Interviewer: The starting design is an antibody Fv, numbered sequentially along each chain: VH: EVQLVQSGAEVKKPGSSVKVSCKASGYTFTSGTISWVRQAPGQGLEWMGEIFLSNGNTYYAQKFQGRVTITADESTSTAYMELSSLRSEDTAVYYCARSKGWLSEPEYWGQGTLVTVSS VL: NFMLTQPHSVSESPGKTVTISCTRSSGDIEDLFVQWYQQRPGSAPTTVIYRDDERPSGVPDRFSGSIDSSSNSASLTISGLKTEDEADYYCQSIDESSIEVVFGGGTKLTVL

Its target is a DUF7793 domain-containing protein from Flavobacteriaceae: MKAENAYASFEIKEGVLFFIYKEGIDIDLATARKIVSFRLNYQKGKKYPVLCNVNGIRSIDVNARRFLATEGSVLIKAVALVSDTPLSLILSEIFIKGNSPTVPARVCINEKEGMDYLSEFL

The two are predicted to dock like this:
């Protein structure tokens, strides 16, 4: 049920995909493609709302942001970006504002707020 | 309905400290942030810092680093801002604000607390 | 470090439209969200626009926000001006380099 690679962990609970980036990760386009490929294999063709904990991200380049906001959103119903540090909040705002995500997206301060938002998409 | 109710006006001497409270009613402090913003007479708004309620972590504007302490008490749904080594330039109305992050999604503001620093 | 520059004052007649500008001195205004606050004399600020152009519940749709990347500025537009709109207005954004909240200097709106 829980899956993990060098970049993130994945778990489906209560119809929501919990996606947690590892601490200190730097994301370029090649890394973003690997992460999405692993997520798609884990989801086995089923769409989920995603609770995405981004506190572990140290950096994410422009091409990775563009990819994740568009092509990398396949099989995502909506995403809650759980961000509880100033850096993670800044990165989340830049992601949403600068890349116009193709799925509904919200910056959330914790898991509870994220689950409340995602309940609209179950 | 959520309200933020702040403690009353204070008159302080230079060199002393002040501690302003901000109590939530109709809402328990379990998530989001409480930010502190001040406004000197006839002047604009100035951010002092904030506390993330889920983890208790605090962040301060560099101007106030070392003089300001922000705390929260979940059991009383009250946040506090303490400013030490007061100067006449610290005379201002001090506001608390509840938001979902930095003031990027502000929800509620307290009524303000006037702190007057005079010799 | 950047500043958000607003006109000191603006005035306009009831029923007309006013636009208040907020210009970022360095870095790109479009990188982070801009909020707008209204403050009536003797009162706490209230949010009228957040995330560049969204209105909180209870704020009339005659309040709107926009971003102009070419002038590196945000704008608050108030149409159908009413006398109760007379207030100070502040823009606000985040300085990603210093990790601080930045307010504009404020604009006094007079409704004649």
């Amino acid at each position: 049920m829980k899956a993990e690679n060098a970049y993130a962990s994945f778990e489906i609970k209560e119809g929501v995909l919990f996606f947690i980036y590892k601490e200190g990760i730097d994301i370029d386009l090649a890394t973003a493609r690997k992460i999405v490929s692993f997520r798609l294999n884990y989801q086995k063709g089923k769409k989920y709302p995603v609770l995405c904990n981004v506190n572990g991200i140290r950096s994410i380049d422009v091409n990775a942001r563009r990819f994740l906001a568009t092509e990398g959103s396949v099989l995502i119903k909506a995403v809650a970006l759980v961000s509880d540090t100033p850096l993670s909040l800044i990165l989340s705002e830049i992601f949403i504002k600068g890349n116009s995500p193709t799925v509904p997206a919200r910056v959330c301060i914790n898991e509870k707020e994220g689950m409340d938002y995602l309940s609209e998409f179950l | 309905e959520v309200q933020l109710v702040q403690s009353g006006a204070e008159v302080k001497k230079p060199g002393s400290s002040v501690k302003v409270s901000c109590k939530a009613s109709g809402y328990t402090f379990t998530s989001g942030t409480i930010s502190w913003v001040r406004q000197a007479p006839g002047q604009g708004l100035e951010w002092m810092g904030e506390i993330f309620l889920s983890n208790g972590n605090t962040y301060y504007a560099q101007k106030f680093q070392g003089r300001v302490t922000i705390t929260a008490d979940e059991s009383t749904s009250t946040a506090y801002m303490e400013l030490s080594s007061l100067r006449s330039e610290d005379t201002a109305v001090y506001y608390c604000a509840r938001s979902k992050g930095w003031l990027s999604e502000p929800e509620y503001w307290g009524q303000g607390t006037l702190v007057t620093v005079s010799s | 470090n950047f500043m958000l520059t607003q006109p000191h004052s603006v005035s306009e007649s009831p029923g007309k439209t006013v636009t208040i500008s907020c210009t970022r001195s360095s870095g790109d205004i479009e990188d982070l969200f801009v909020q707008w606050y209204q403050q009536r004399p003797g009162s706490a600020p209230t949010t009228v626009i957040y995330r560049d152009d969204e209105r909180p519940s209870g704020v009339p749709d005659r309040f709107s926000g926009s971003i102009d990347s070419s002038s590196n500025s945000a704008s608050l537009t108030i149409s159908g001006l009413k006398t109760e709109d007379e207030a100070d207005y502040y823009c606000q954004s985040i300085d990603e380099s210093s990790i601080e909240v930045v307010f504009g200097g404020g604009t006094k709106l007079t409704v004649l």

How does the antibody sit?

Designer: It has no reliable placement on the target. All structures and outcomes here are computed predictions, untested by experiment.

Interviewer: Does the heavy Y59R variant retain less affinity than the starting design?

Designer: Yes, it is predicted to retain less. An aromatic ring in CDR-H2 gives way to a positive charge, but neither version docks convincingly, so contacts cannot explain the loss.

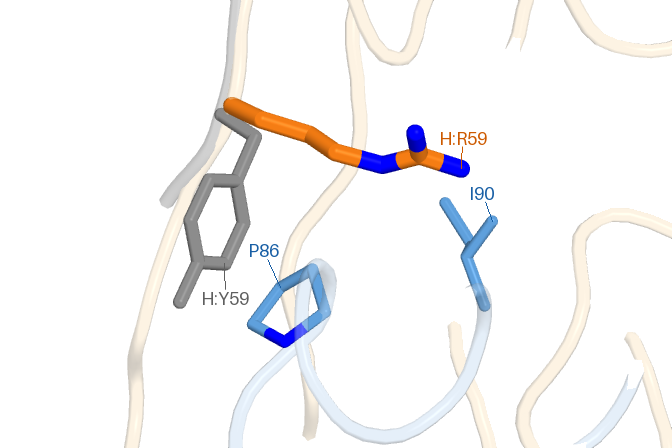
Heavy Y59R near target Pro86 and Ile90 (blue), with the old side chain gray, the new orange, and the old binder laid onto the new pose. In every panel, a dashed line is a polar contact in that particular model; a bond that most other predictions lack is treated as absent in the text.

Interviewer: Would heavy K100Y help or hurt the interaction?

Designer: Hurt, by prediction. CDR-H3 trades a charge for a ring, again without a settled pose to show why that matters.

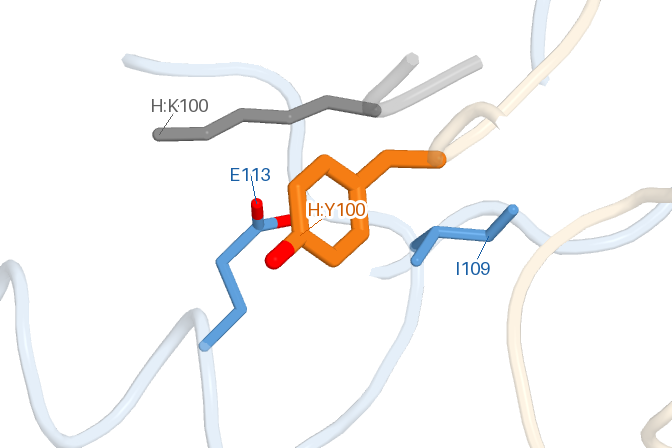
Heavy K100Y near target Ile109 and Glu113.

Interviewer: Hypothetically, would light D52P make binding worse or better?

Designer: Worse, as modelled. Proline removes a charge and constrains the CDR-L2 backbone, but placement remains uncertain, as does the cause.

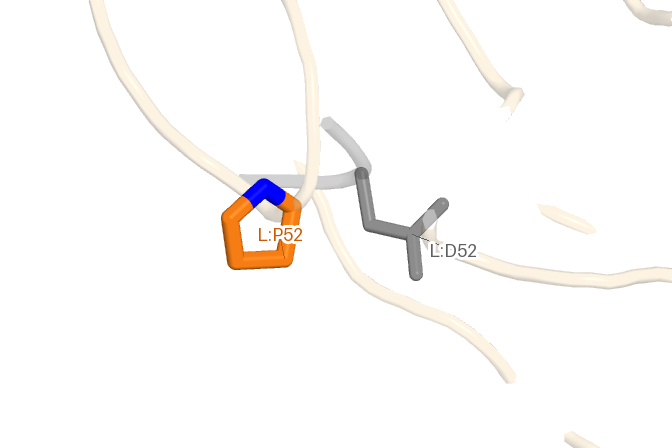
Light D52P, with the old binder laid onto the new pose and no target residue close enough to draw.

Interviewer: Does heavy G101R leave less affinity than the start?

Designer: No, predicted affinity is far higher, and the antibody now docks clearly. Where glycine offers no side chain, this CDR-H3 arginine lies against target Leu89 and Ile109, hydrogen-bonds to the Val107 backbone and forms a salt bridge with Glu113. Its long stem and polar tip plausibly anchor the loop. This becomes the best design so far, and the change carries forward.

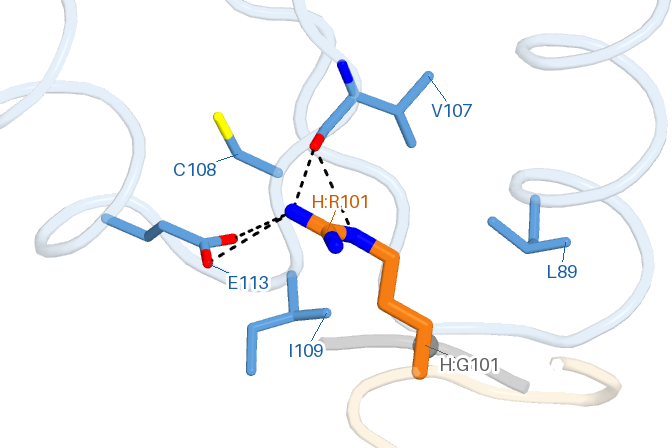
Heavy G101R among target Leu89, Val107, Ile109 and Glu113.

Interviewer: Would adding light F33R/I99L help or hurt?

Designer: It is expected to hurt. In CDR-L1, Phe33 rests against target Glu93 and Lys97; arginine pairs with the glutamate but brings positive charge beside the lysine. In CDR-L3, Ile99 touches target Pro86, Leu87 and Ile90, while leucine keeps only Leu87. Heavy Phe52 gains packing on target Pro86 and Leu89, but heavy Trp102 loses target Asp84 and Thr85. Either change could be responsible.

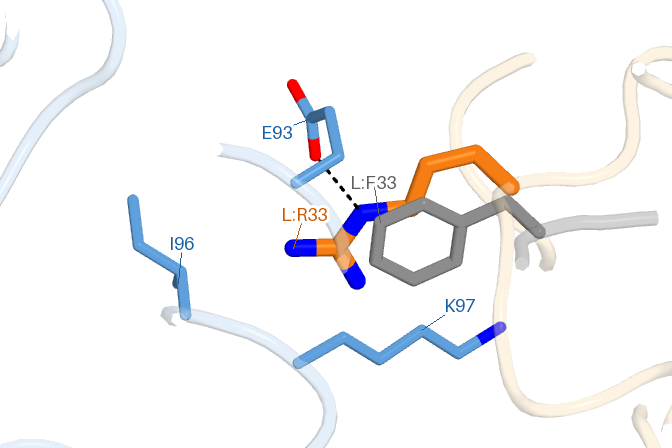
Light F33R beside target Glu93 and Lys97.

Interviewer: Would heavy R101D/L103F make a worse binder or a better one?

Designer: Far worse, in prediction, with no dependable pose. Aspartate is short and could repel target Glu113, while phenylalanine may crowd the place where Leu103 of CDR-H3 meets target Pro86 and Ile90. Their effects cannot be separated.

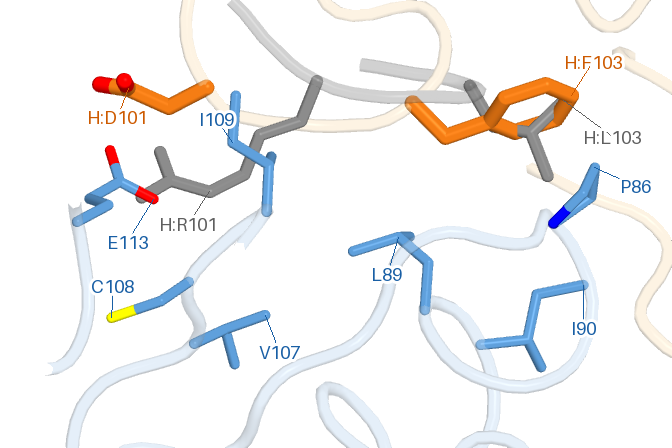
Heavy R101D/L103F laid onto the earlier pose, near target Pro86, Ile90, Ile109 and Glu113.

Interviewer: Does light F33V/I99W retain less affinity than the best design so far?

Designer: Yes, far less is predicted, and docking becomes uncertain. Valine removes the ring lying against target Glu93 and Lys97, and tryptophan may be too bulky beside target Pro86, Leu87 and Ile90.

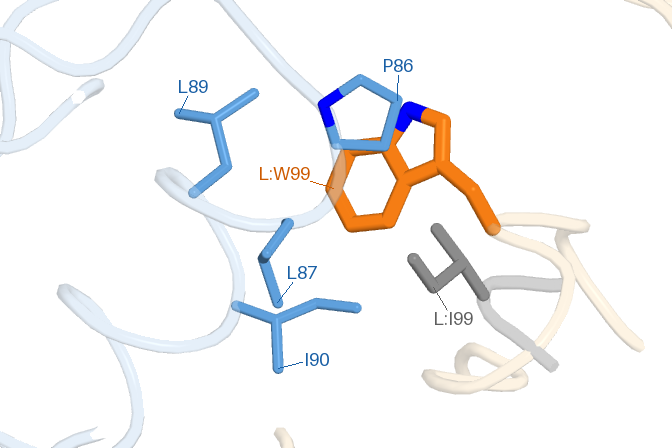
Light I99W near target Pro86, Leu87, Leu89 and Ile90.

Interviewer: Would light I99W alone help or hurt?

Designer: Hurt greatly, as computed. It is enough by itself to unsettle the pose. The nonpolar patch at target Pro86, Leu87 and Ile90 apparently suits compact, branched isoleucine better than a broad double ring.

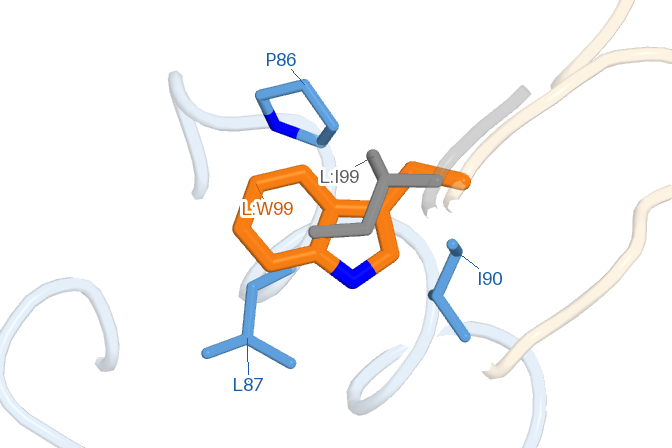
Light I99W beside target Pro86, Leu87 and Ile90.

Interviewer: Would binding be worse or better with light L32F/F33Q?

Designer: Far worse, as modelled, without a clear placement. Light Leu32 nestles against target Ile90 and Ile94, its backbone hydrogen-bonding to Lys97. Phenylalanine may fit there poorly, or glutamine may fail to replace the neighbouring ring's packing.

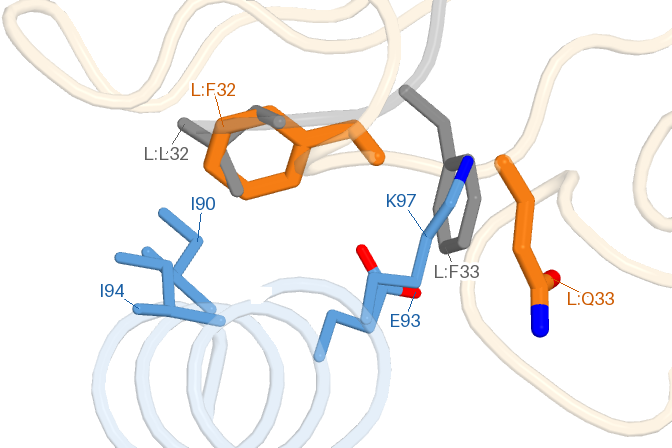
Light L32F/F33Q near target Ile90, Glu93, Ile94 and Lys97.

Interviewer: Does the light L32Y/R51I variant retain less affinity?

Designer: Yes, much less is expected, and no reliable pose remains. A ring again replaces the leucine, while isoleucine in CDR-L2 cannot make Arg51's salt bridge to target Glu93. Either could matter.

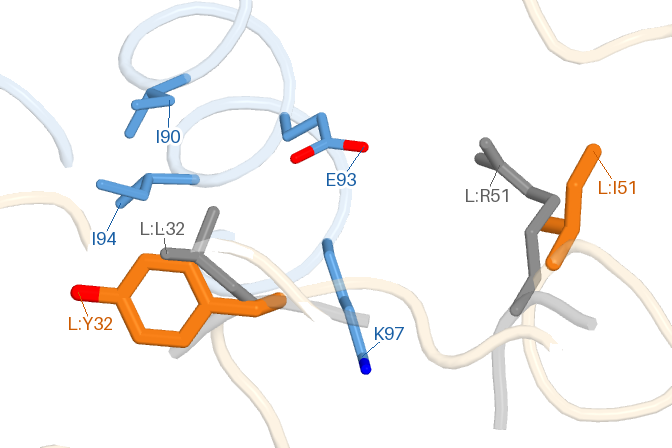
Light L32Y/R51I near target Ile90, Glu93, Ile94 and Lys97.

Interviewer: Would heavy F52V help or hurt?

Designer: It is predicted to hurt badly, leaving the docking unresolved. This CDR-H2 phenylalanine only grazes target Ile109, so its contacts do not explain so large a loss.

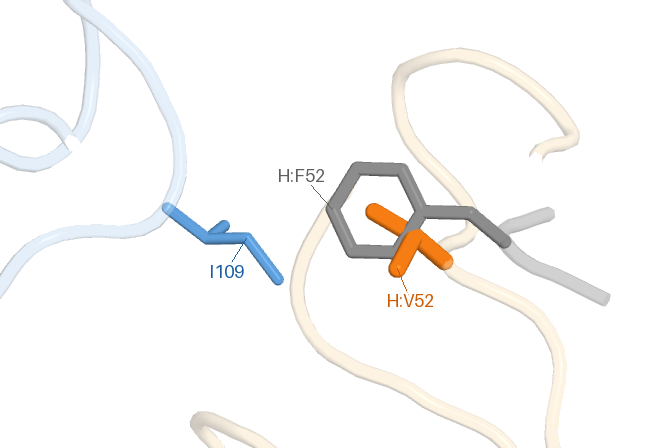
Heavy F52V beside target Ile109.

Interviewer: Hypothetically, would heavy R101Y with light I29T bind worse or better?

Designer: Neither, by prediction, so the best design so far stands. Tyrosine keeps arginine's packing against target Leu89 and Ile109 but loses its bonds to Val107 and Glu113. In CDR-L1, a backbone hydrogen bond to target Lys97 shifts from Glu30 to Thr29, where isoleucine hardly makes contact, and light Asp31 gains target Ile94. Packing may be what matters most at heavy 101, unless the light change compensates.

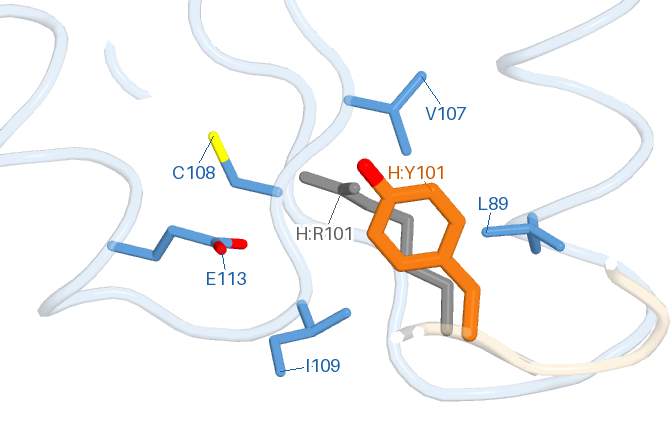
Heavy R101Y among target Leu89, Val107, Ile109 and Glu113.

Interviewer: Does heavy R101N/W102Y retain less affinity?

Designer: Yes, computed affinity falls steeply, and placement turns uncertain. Asparagine lacks arginine's reach. Heavy Trp102 covers target Asp84, Thr85, Pro86 and Leu89 and hydrogen-bonds to the Asp84 backbone, an arrangement the smaller tyrosine may not reproduce. Both could contribute.

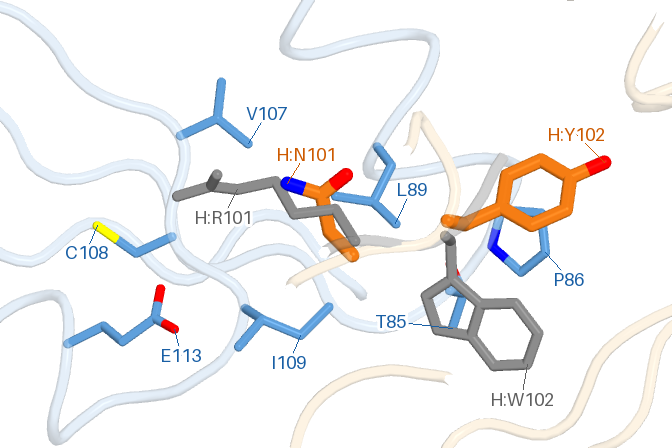
Heavy R101N/W102Y near target Thr85, Pro86, Leu89, Ile109 and Glu113.

Interviewer: Would light E30G/F33Y help or hurt?

Designer: Help, as modelled, and both changes carry forward. Their contacts stay the same and do not explain it: light 30 hydrogen-bonds through its backbone to target Lys97, and the ring lies against Glu93 and Lys97. Glycine might relax the loop, or tyrosine's hydroxyl might suit the charged surroundings.

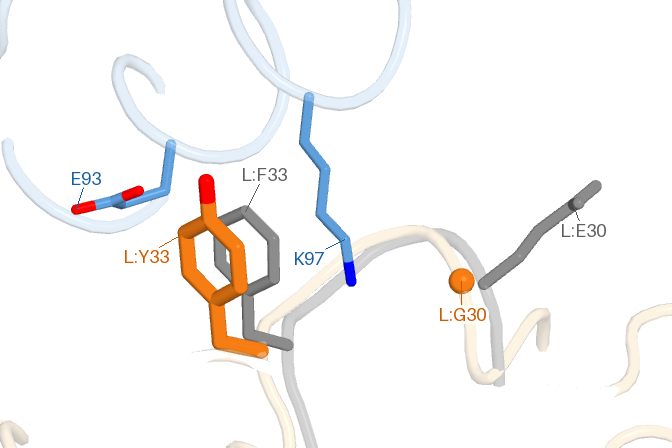
Light E30G/F33Y beside target Glu93 and Lys97.

Interviewer: Would heavy W102L with light L32D make that design worse or better?

Designer: Far worse at binding, by prediction, with no settled pose. Leucine lacks tryptophan's broad face and the ring nitrogen that can bond to the target Asp84 backbone. Aspartate puts charge where light Leu32 meets the nonpolar target Ile90 and Ile94. Either could be costly.

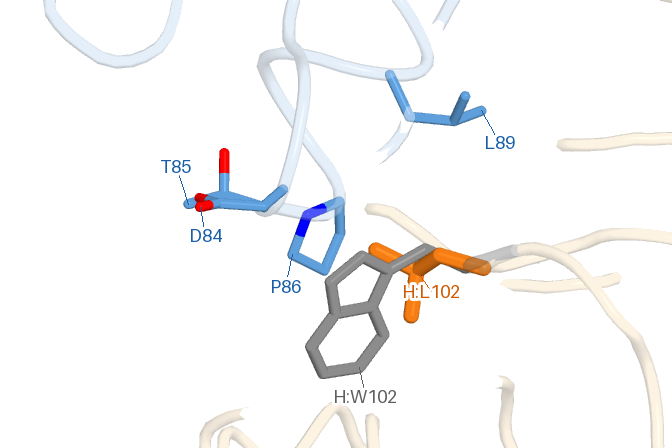
Heavy W102L laid onto the earlier pose, near target Asp84, Thr85, Pro86 and Leu89.

Interviewer: Does heavy F52K with light I94L retain less affinity than the best design so far?

Designer: No, it is predicted to hold more, and both changes are kept. Heavy Phe52 by now rests against target Asp84; lysine preserves that packing and adds a salt bridge. Light Leu94 in CDR-L3 touches target Ile90 as isoleucine does, and light Glu96 gains contact with target Ile94. The charge pair is a plausible reason, though it is not isolated.

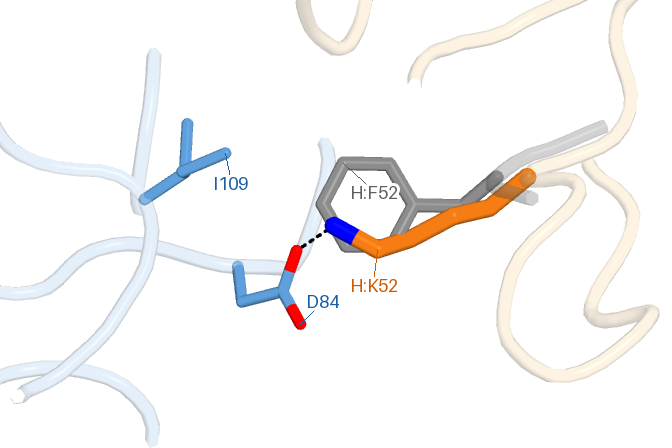
Heavy F52K near target Asp84 and Ile109.

Interviewer: Would heavy L103Y with light D52W help or hurt?

Designer: Hurt severely, as computed, and the docking is no longer reliable. Tyrosine may overfill leucine's place against target Pro86, Leu89 and Ile90, while tryptophan gives up light Asp52's salt bridge with target Lys97. Their shares are unknown.

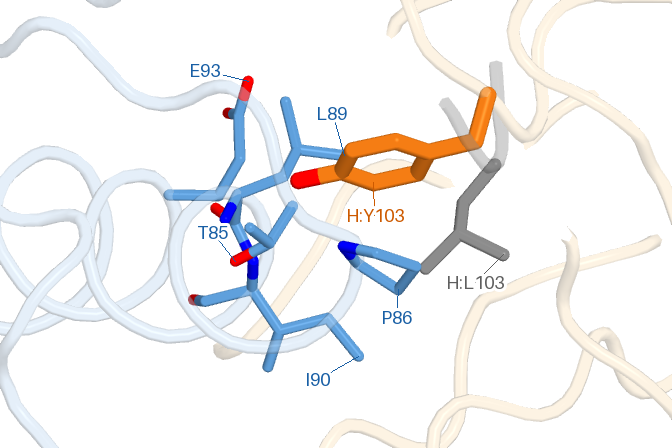
Heavy L103Y laid onto the earlier pose, near target Pro86, Leu89, Ile90 and Glu93.

Interviewer: Which design is best overall?

Designer: The one with heavy F52K/G101R and light E30G/F33Y/I94L, which has a confidently modelled interface and is predicted to bind far better than the start: VH: EVQLVQSGAEVKKPGSSVKVSCKASGYTFTSGTISWVRQAPGQGLEWMGEIKLSNGNTYYAQKFQGRVTITADESTSTAYMELSSLRSEDTAVYYCARSKRWLSEPEYWGQGTLVTVSS VL: NFMLTQPHSVSESPGKTVTISCTRSSGDIGDLYVQWYQQRPGSAPTTVIYRDDERPSGVPDRFSGSIDSSSNSASLTISGLKTEDEADYYCQSLDESSIEVVFGGGTKLTVL

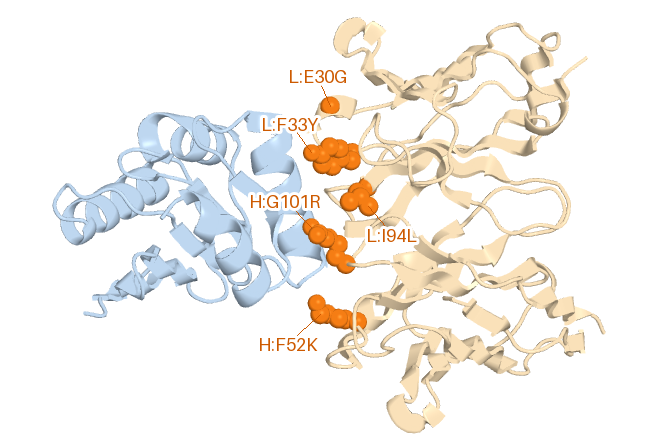
The whole final complex, with the target pale blue, the binder pale orange and side chains that differ from the start as orange spheres.

Interviewer: What does this target want from a binder?

Designer: The predictions favor a long or large side chain at heavy 101 that reaches target Leu89 and Ile109. Arginine brings a large gain by itself, though its Glu113 salt bridge is absent from the final interface, and tyrosine does about as well alongside another change. Next to it, they favor heavy Trp102 over target Asp84 through Pro86.

Along the target's nonpolar helical face, from Pro86 to Ile94, they favor leucine or isoleucine: heavy Leu103 and light Leu32, Leu94 and Ile99, with heavy Tyr59 also touching target Pro86. The charged edges take complementary partners, heavy Lys52 for target Asp84 and light Asp52 for target Lys97, plus a ring at light 33 across target Glu93 and Lys97.

The clearest things to avoid are tryptophan at light 99 and valine at heavy 52, each very damaging alone in the predictions. Paired changes also argue, less directly, against rings at heavy 103 or light 32, aspartate at light 32, short polar residues at heavy 101 and smaller replacements for heavy Trp102.